# Changing a minibinder against a restriction-modification specificity protein

The target is a type I restriction modification DNA specificity domain-containing protein from Gammaproteobacteria.

Target sequence: MKFKTYPSYKDSGIEWLGEVPESWETKRLKFSVGLRADKLQAINSELSYIGLENIESWTGKFLTNDSTFEAEGASNCFKIGDVLFGKLRPYLAKAFLTKTEGLCSSEFLVLKANKITPGFLIKFILSYDFINQVNSSSYGVKMPRVSWEFVGNLSIPIPPVQDQVTIVNFLDCETLRTTSYICSK

Starting binder: MLSLDERIDRLEEAYPGFILIYSQAVLRVAAARSAEEARARWRREVERHPRLAAMAEEMERLIRELFGEE

Predicted structure:
Amino acid sequence: MKFKTYPSYKDSGIEWLGEVPESWETKRLKFSVGLRADKLQAINSELSYIGLENIESWTGKFLTNDSTFEAEGASNCFKIGDVLFGKLRPYLAKAFLTKTEGLCSSEFLVLKANKITPGFLIKFILSYDFINQVNSSSYGVKMPRVSWEFVGNLSIPIPPVQDQVTIVNFLDCETLRTTSYICSK
Amino acid sequence: MLSLDERIDRLEEAYPGFILIYSQAVLRVAAARSAEEARARWRREVERHPRLAAMAEEMERLIRELFGEE
């Protein structure tokens, strides 16, 4: 009897967020975000390349290094405002909001925000239980991966734009900014 | 005299993944329908992850901003 009190523990994917205001929509990620699938051969490209090693786990920070790696073969294309999400070893929580166009590792899902701001998208993706959900459904033992089919079917809240901006600004002031960044009140 | 960024960086160094836990707590609090509910959600987050208590003043500012309290 009490043993069955945890069936709600296995409810839908947004359960960990709790109830949301009536003004917040809830949609599956694939209806708010597109997957950019364009590829380009990098050997003669002038575009910058982003590998998994360039993204710090959990923080969304870009790790500048001396890597002059030139990718060979097809790489994923990204545009300004895309969110890169590392599908390899999802527990590493590697995500990055792009500031330029470029090429990246095929181990990134390249997410084009459509019905949600890119800033809110990356903050939601870099949340503890979202990462745990993604990681728990990864396949493979040594090199676990998650698919867009699984990730796209997870739910995401869509707050009004003002709330998205407030949340993003607050988190940017707390988590991703140096002292030189001006945090608006 | 640590800035907020420096305080967060130190927490992340001491507790890898703290930023994910904090971002999630912010989302849960922001999803509340009232300031009273937001504060109740924050208390539950702190119960789950006591390290979050270090950010209590920042969270109170967020709640006042989101719900228009004076």

All structures and outcomes here reflect a computer's prediction of the interface, not a laboratory measurement.

## 1. Leu20Phe and Arg61Asn

Q: Binder Leu20 nestles among target Trp58, Leu126, Tyr128 and Ile131, while binder Arg61 makes no lasting contact. Would one anticipate weaker predicted binding with Leu20Phe and Arg61Asn than with the parent, our best design so far?

A: Yes, far weaker binding is predicted. No reliable pose emerges. A rigid ring may crowd leucine's hydrophobic site, though either change could be responsible.

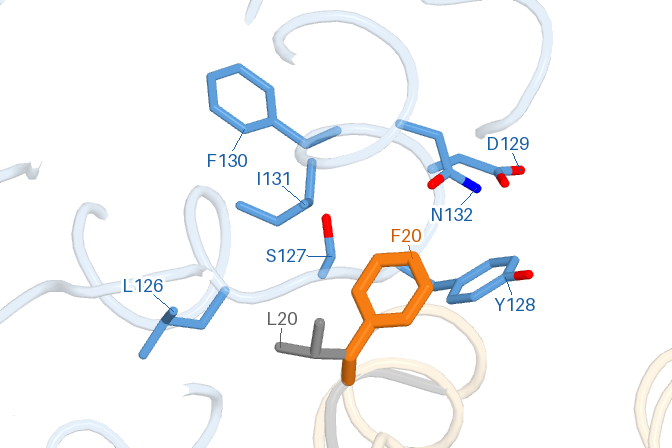
Leu20Phe is overlaid on the parent's pose near target Leu126, Tyr128 and Ile131, with the old side chain gray, the new one orange and target residues blue. Only one of the repeated predictions is pictured each time, with dashes for its possible hydrogen bonds; some don't hold up in repeat predictions, and the text doesn't count them.

## 2. Ala31Glu and Met55Val

Q: Binder Ala31 rests against target Val20 and Trp24, and binder Met55 grazes target Glu174. What is your verdict on Ala31Glu with Met55Val: tighter, looser or the same?

A: Much looser, by prediction, with no dependable placement. Pushing a carboxylate against nonpolar side chains is probably costly, but valine might also disturb the binder's own helix.

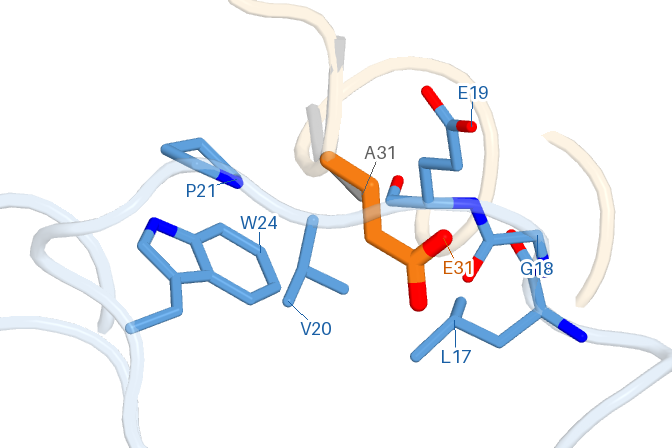
Ala31Glu is overlaid on the parent's pose near target Val20 and Trp24.

## 3. Ala31Met and Glu58Thr

Q: Binder Ala31 meets target Val20 and Trp24, while binder Glu58 touches target Phe170 and the like-charged Glu174. I'm curious: are Ala31Met and Glu58Thr predicted to leave the target more firmly bound?

A: No, less firmly, the prediction says. Thr58 keeps both neighbours without the repulsion, and Met31 reaches target Trp24, Phe120 and Pro157. However, the binder shifts, losing contacts with target Trp58, Thr59 and Lys61. Methionine's length may lever it out of place.

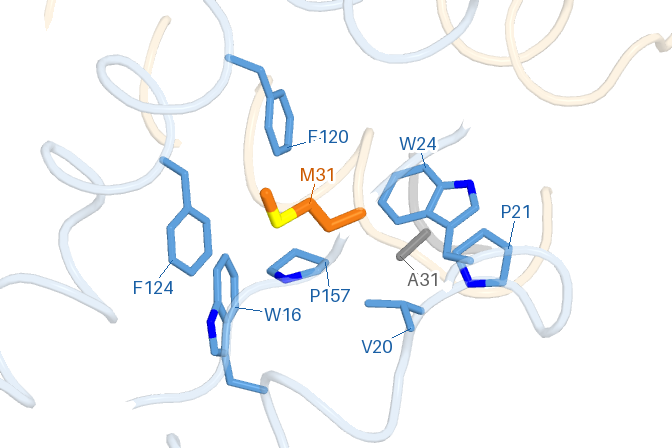
Ala31Met is shown with target Trp24, Phe120 and Pro157.

## 4. Leu4Arg and Ala30Glu

Q: Binder Leu4 leans on target Glu174, and binder Ala30 on target Trp24 and Ile167. Tell me, do Leu4Arg and Ala30Glu affect predicted binding?

A: They seem to: predicted binding weakens greatly. Both swap a nonpolar side chain for a charged one, but without a trustworthy pose, no contacts explain the loss.

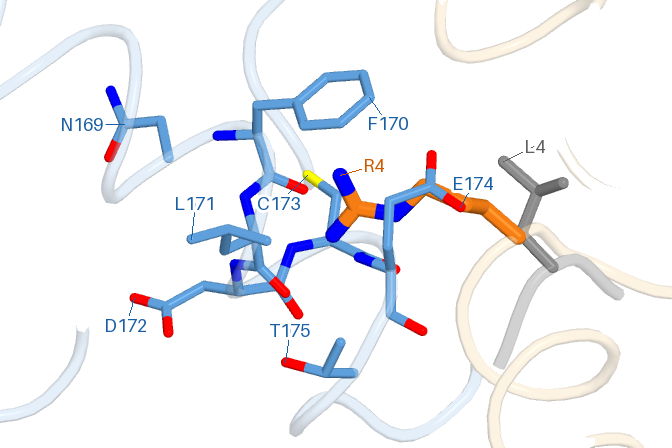
Leu4Arg is overlaid on the parent's pose near target Cys173 and Glu174.

## 5. Ile19Thr and Leu27Ile

Q: Binder Ile19 touches target Thr59, and binder Leu27 lies against target Phe120 and Phe124. Do Ile19Thr and Leu27Ile enhance predicted binding?

A: Yes, predicted binding improves greatly, and this candidate becomes the parent. Thr19 touches target Trp58 as well as Thr59, while Ile27 keeps both phenylalanines. Binder Glu12 gains target Thr59, binder Leu20 gains target Ala93, and binder Arg48 forms a salt bridge with target Asp129. The smaller threonine and reshaped hydrophobe may together let the helix settle more snugly.

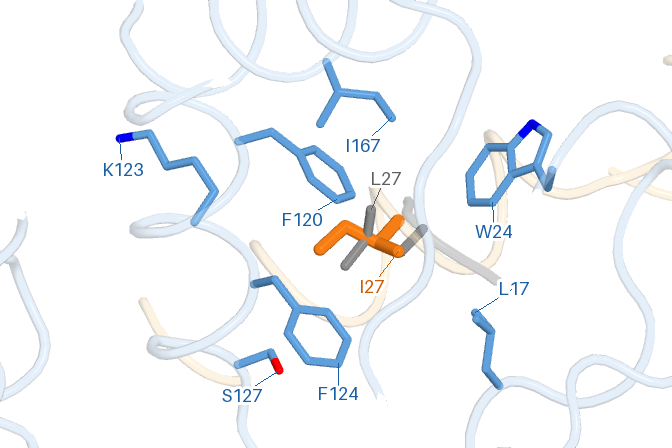
Leu27Ile is shown with target Phe120 and Phe124.

## 6. Leu20Phe and Ile21Met

Q: Binder Leu20 now contacts target Trp58, Ala93, Leu126, Ser127, Tyr128 and Ile131, and binder Ile21 adjoins target Tyr128. Would you expect Leu20Phe with Ile21Met to destabilise the complex?

A: Yes, severe destabilisation is expected, and no convincing pose appears. Phe20 has now fared badly alongside different partners, suggesting that the site suits leucine's shape better than an aromatic ring.

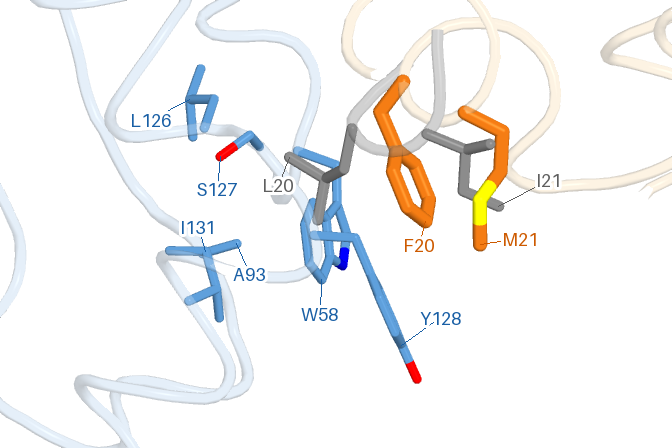
Leu20Phe and Ile21Met are shown with target Trp58, Tyr128 and Ile131.

## 7. Asp5Gln and Ser23Asn

Q: Binder Asp5 forms a salt bridge with target Arg177, and binder Ser23 only brushes target Lys123, Leu126 and Leu171. Would one anticipate weaker predicted binding with Asp5Gln and Ser23Asn?

A: No, better binding is predicted, and both changes pass into the new parent. Gln5 meets target Cys173, while Asn23 hydrogen-bonds to the backbone of target Leu126 and rests on Leu171. Asparagine plausibly spans a gap that serine cannot. The pair gains despite losing the salt bridges to target Arg177 and Asp129.

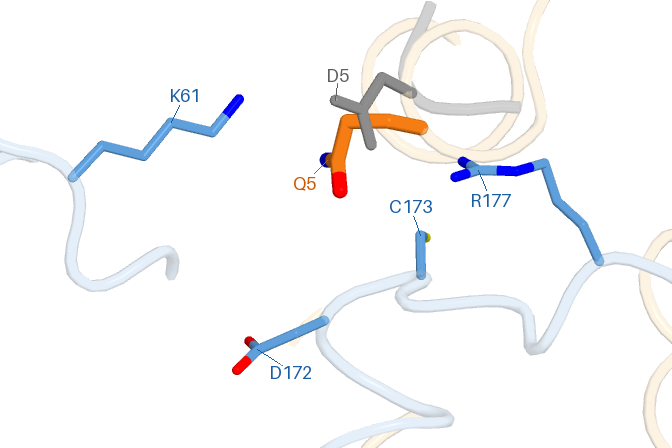
Asp5Gln is shown with target Cys173 and Arg177.

## 8. Gln24Leu and Arg33Tyr

Q: Binder Gln24 touches target Trp16 and Ser127 and hydrogen-bonds to Tyr128 and Asp129. Binder Arg33 forms a salt bridge with target Glu19. With Gln24Leu and Arg33Tyr, is the modelled hold tighter, looser or the same?

A: About the same, as modelled, so the parent stays. Leu24 still touches target Trp16, Ser127 and Asp129, while Tyr33 turns to target Pro7 and Tyr9. Nonpolar contact may compensate for the lost polar bonds.

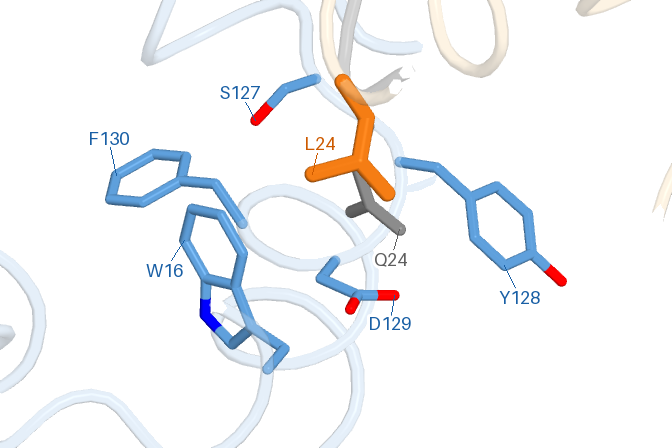
Gln24Leu is shown with target Trp16, Ser127 and Asp129.

## 9. Leu4Tyr and Ala30Glu

Q: Binder Leu4 now touches target Cys173, and binder Ala30 lies against target Trp24 and Ile167. Do you suppose Leu4Tyr and Ala30Glu make for a firmer predicted hold?

A: No, the predicted hold is about as firm, and the parent stays. Tyr4 hydrogen-bonds to the backbone of target Phe170 and Leu171. Glu30 keeps target Ile167 and makes a backbone hydrogen bond with Lys4. Binder Tyr22 and Glu58 lose target Phe170, perhaps cancelling the gains. Glu30 can evidently be accommodated, which casts suspicion on Arg4 in candidate 4, although that parent differed.

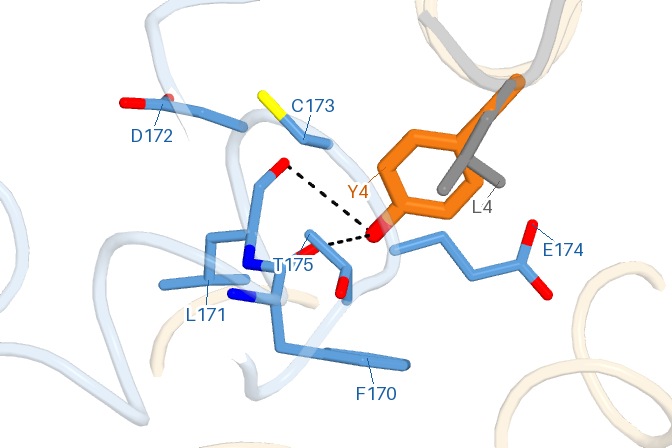
Leu4Tyr is shown with target Phe170, Leu171 and Cys173.

## 10. Thr19Ile and Asn23Thr

Q: Binder Thr19 touches target Trp58 and Thr59, and binder Asn23 bonds to the backbone of target Leu126. Tell me whether Thr19Ile and Asn23Thr affect predicted binding.

A: They seem to: predicted binding weakens. Ile19 keeps both neighbours. Thr23 touches target Lys123 and Leu171 without the hydrogen bond, and binder Ile27 loses target Phe120. Threonine may be too short to bond, though the restored isoleucine could also contribute.

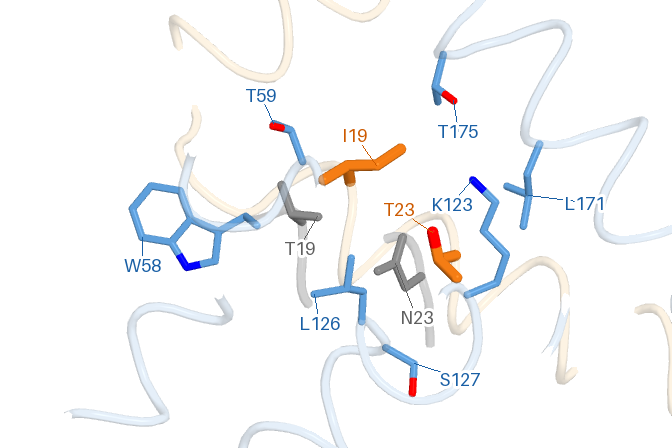
Thr19Ile and Asn23Thr are shown with target Trp58, Thr59, Leu126 and Leu171.

## 11. Gln5Ile and Glu65Asp

Q: Binder Gln5 lies beside target Cys173, and binder Glu65 skims target Thr166. Do Gln5Ile and Glu65Asp enhance predicted binding?

A: No, predicted binding is essentially unaltered, and neither is kept. Ile5 still meets target Cys173, and the shorter Asp65 has no regular partner. Both positions appear peripheral.

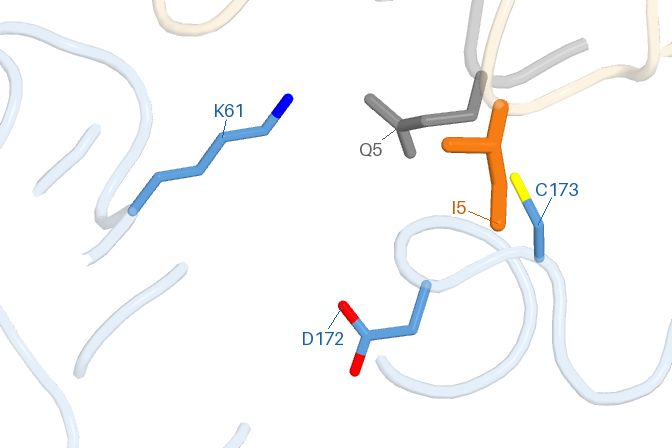
Gln5Ile is shown with target Asp172 and Cys173.

## 12. Arg28Phe and Ala30Ile

Q: Binder Arg28 touches target Trp16 and hydrogen-bonds to its backbone, while binder Ala30 meets target Trp24 and Ile167. Would you expect Arg28Phe and Ala30Ile to destabilise the complex?

A: No, computed stability stays about the same, so the parent remains. Phe28 covers target Trp16 and Leu17, and Ile30 touches target Thr166 and Ile167, with a backbone bond to Lys4. Binder Ile27 trades target Phe120 for Trp24 and Ile167. The added bulk seems to redistribute packing without improving it.

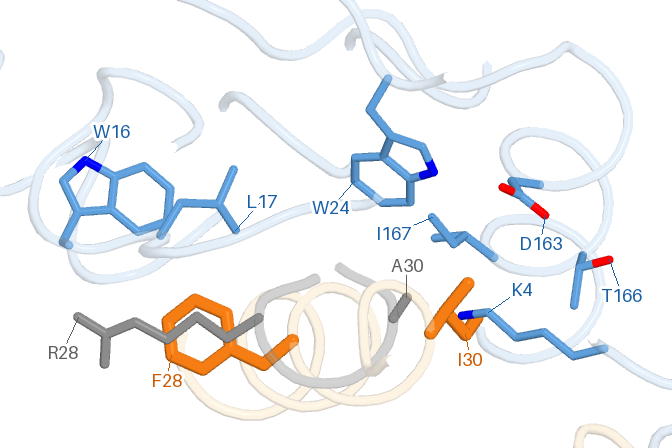
Arg28Phe and Ala30Ile are shown with target Trp16, Leu17, Thr166 and Ile167.

## 13. Leu4Gln and Gln5Ile

Q: Binder Leu4 and Gln5 both touch target Cys173. Would one anticipate weaker predicted binding with Leu4Gln and Gln5Ile?

A: No, comparable binding is predicted, and the parent stands. Gln4 hydrogen-bonds to the backbone of target Phe170, and Ile5 retains Cys173. This edge apparently accepts either polar or nonpolar contact.

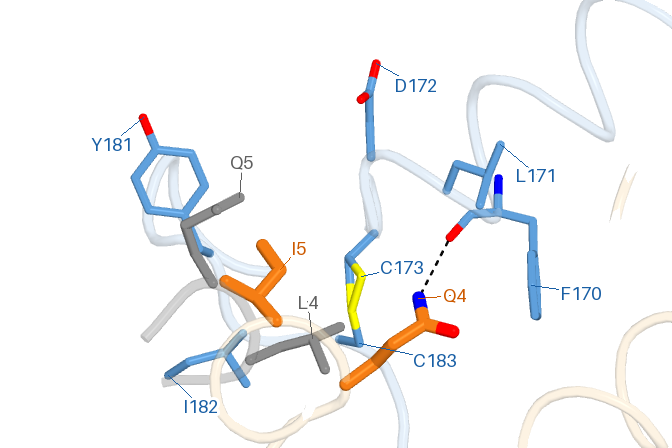
Leu4Gln and Gln5Ile are shown with target Phe170 and Cys173.

## 14. Glu12Gln and Arg28Leu

Q: Binder Glu12 touches target Thr59, and binder Arg28 bonds to the backbone of target Trp16. Your verdict on Glu12Gln with Arg28Leu: tighter, looser or the same?

A: Much the same, by prediction, so neither is kept. Gln12 retains target Thr59, and Leu28 lies against target Trp16 and Leu17. Binder Arg48 regains its salt bridge to target Asp129. As with Phe28, hydrophobic contact may stand in for arginine's hydrogen bond.

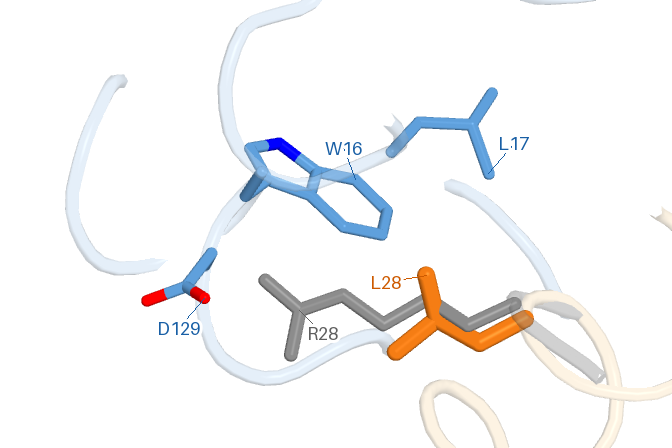
Arg28Leu is shown with target Trp16, Leu17 and Asp129.

## 15. Leu4Val and Ile21Trp

Q: Binder Leu4 touches target Cys173, and binder Ile21 touches target Tyr128. I wonder, are Leu4Val and Ile21Trp predicted to leave the target more firmly bound?

A: No, about as firmly in the prediction, and the parent stays. Each new residue keeps the same partner. Position 21 probably has open space beside it, since tryptophan fits yet reaches nothing new.

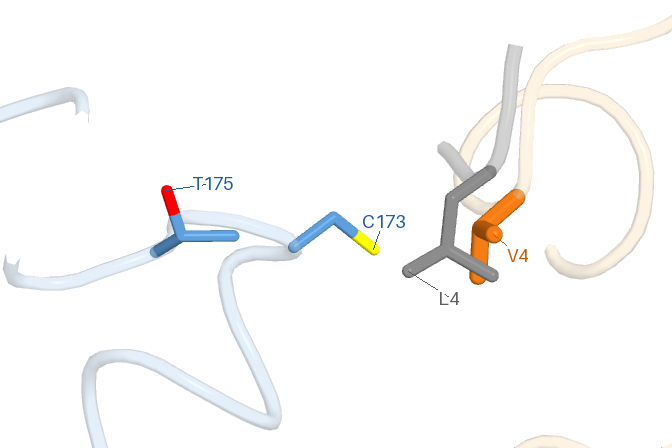
Leu4Val is shown with target Cys173 and Thr175.

## 16. Asn23Ile and Gln24Leu

Q: Binder Asn23 hydrogen-bonds to target Leu126, and binder Gln24 to target Tyr128 and Asp129. Tell me whether Asn23Ile and Gln24Leu affect predicted binding.

A: They seem to: predicted binding weakens sharply, and the binder adopts a different pose. Ile23 lands on target Ile167 and Phe170, and Leu24 on target Leu17, Val20 and Trp24. Leu24 was tolerated in candidate 8, so the likely cause is losing Asn23, or losing both polar anchors together.

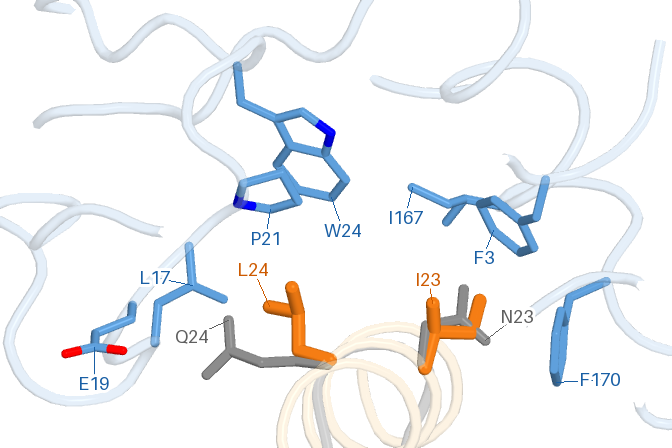
Asn23Ile and Gln24Leu are shown with target Leu17, Trp24, Ile167 and Phe170, the old binder overlaid on the new pose.

## What the target asks of a binder

The best design is candidate 7, carrying Asp5Gln, Ile19Thr, Ser23Asn and Leu27Ile. Its interface is confidently modelled, and its predicted binding is far better than the starting binder's.

Final binder: MLSLQERIDRLEEAYPGFTLIYNQAVIRVAAARSAEEARARWRREVERHPRLAAMAEEMERLIRELFGEE

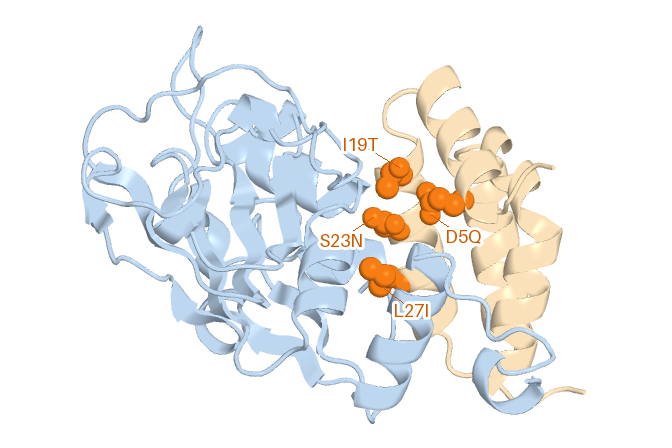
The final complex is shown with the target pale blue, the binder pale orange and the changed side chains as orange spheres.

The predictions favor an interface carried by the binder's second helix. Its hydrophobic side chains match the target's: Leu20 sits among target Trp58, Leu126, Tyr128 and Ile131, Ile27 against target Phe120 and Phe124, and Tyr22 and Val26 against target Phe170 and Leu171. They also favor a small threonine at binder position 19 and an asparagine at 23 that reaches the backbone of target Leu126, with Gln24 adding replaceable hydrogen bonds. Alanine suits position 31, beside target Trp24.

Binder positions 5, 12, 21, 28, 30, 33 and 65 tolerate substitutions without predicted gain, as does position 4 with uncharged residues. The predictions argue against phenylalanine at 20, long or charged residues at 31, threonine or isoleucine at 23, and possibly arginine at 4. Since every candidate pairs its changes, these preferences for individual residues remain inferences.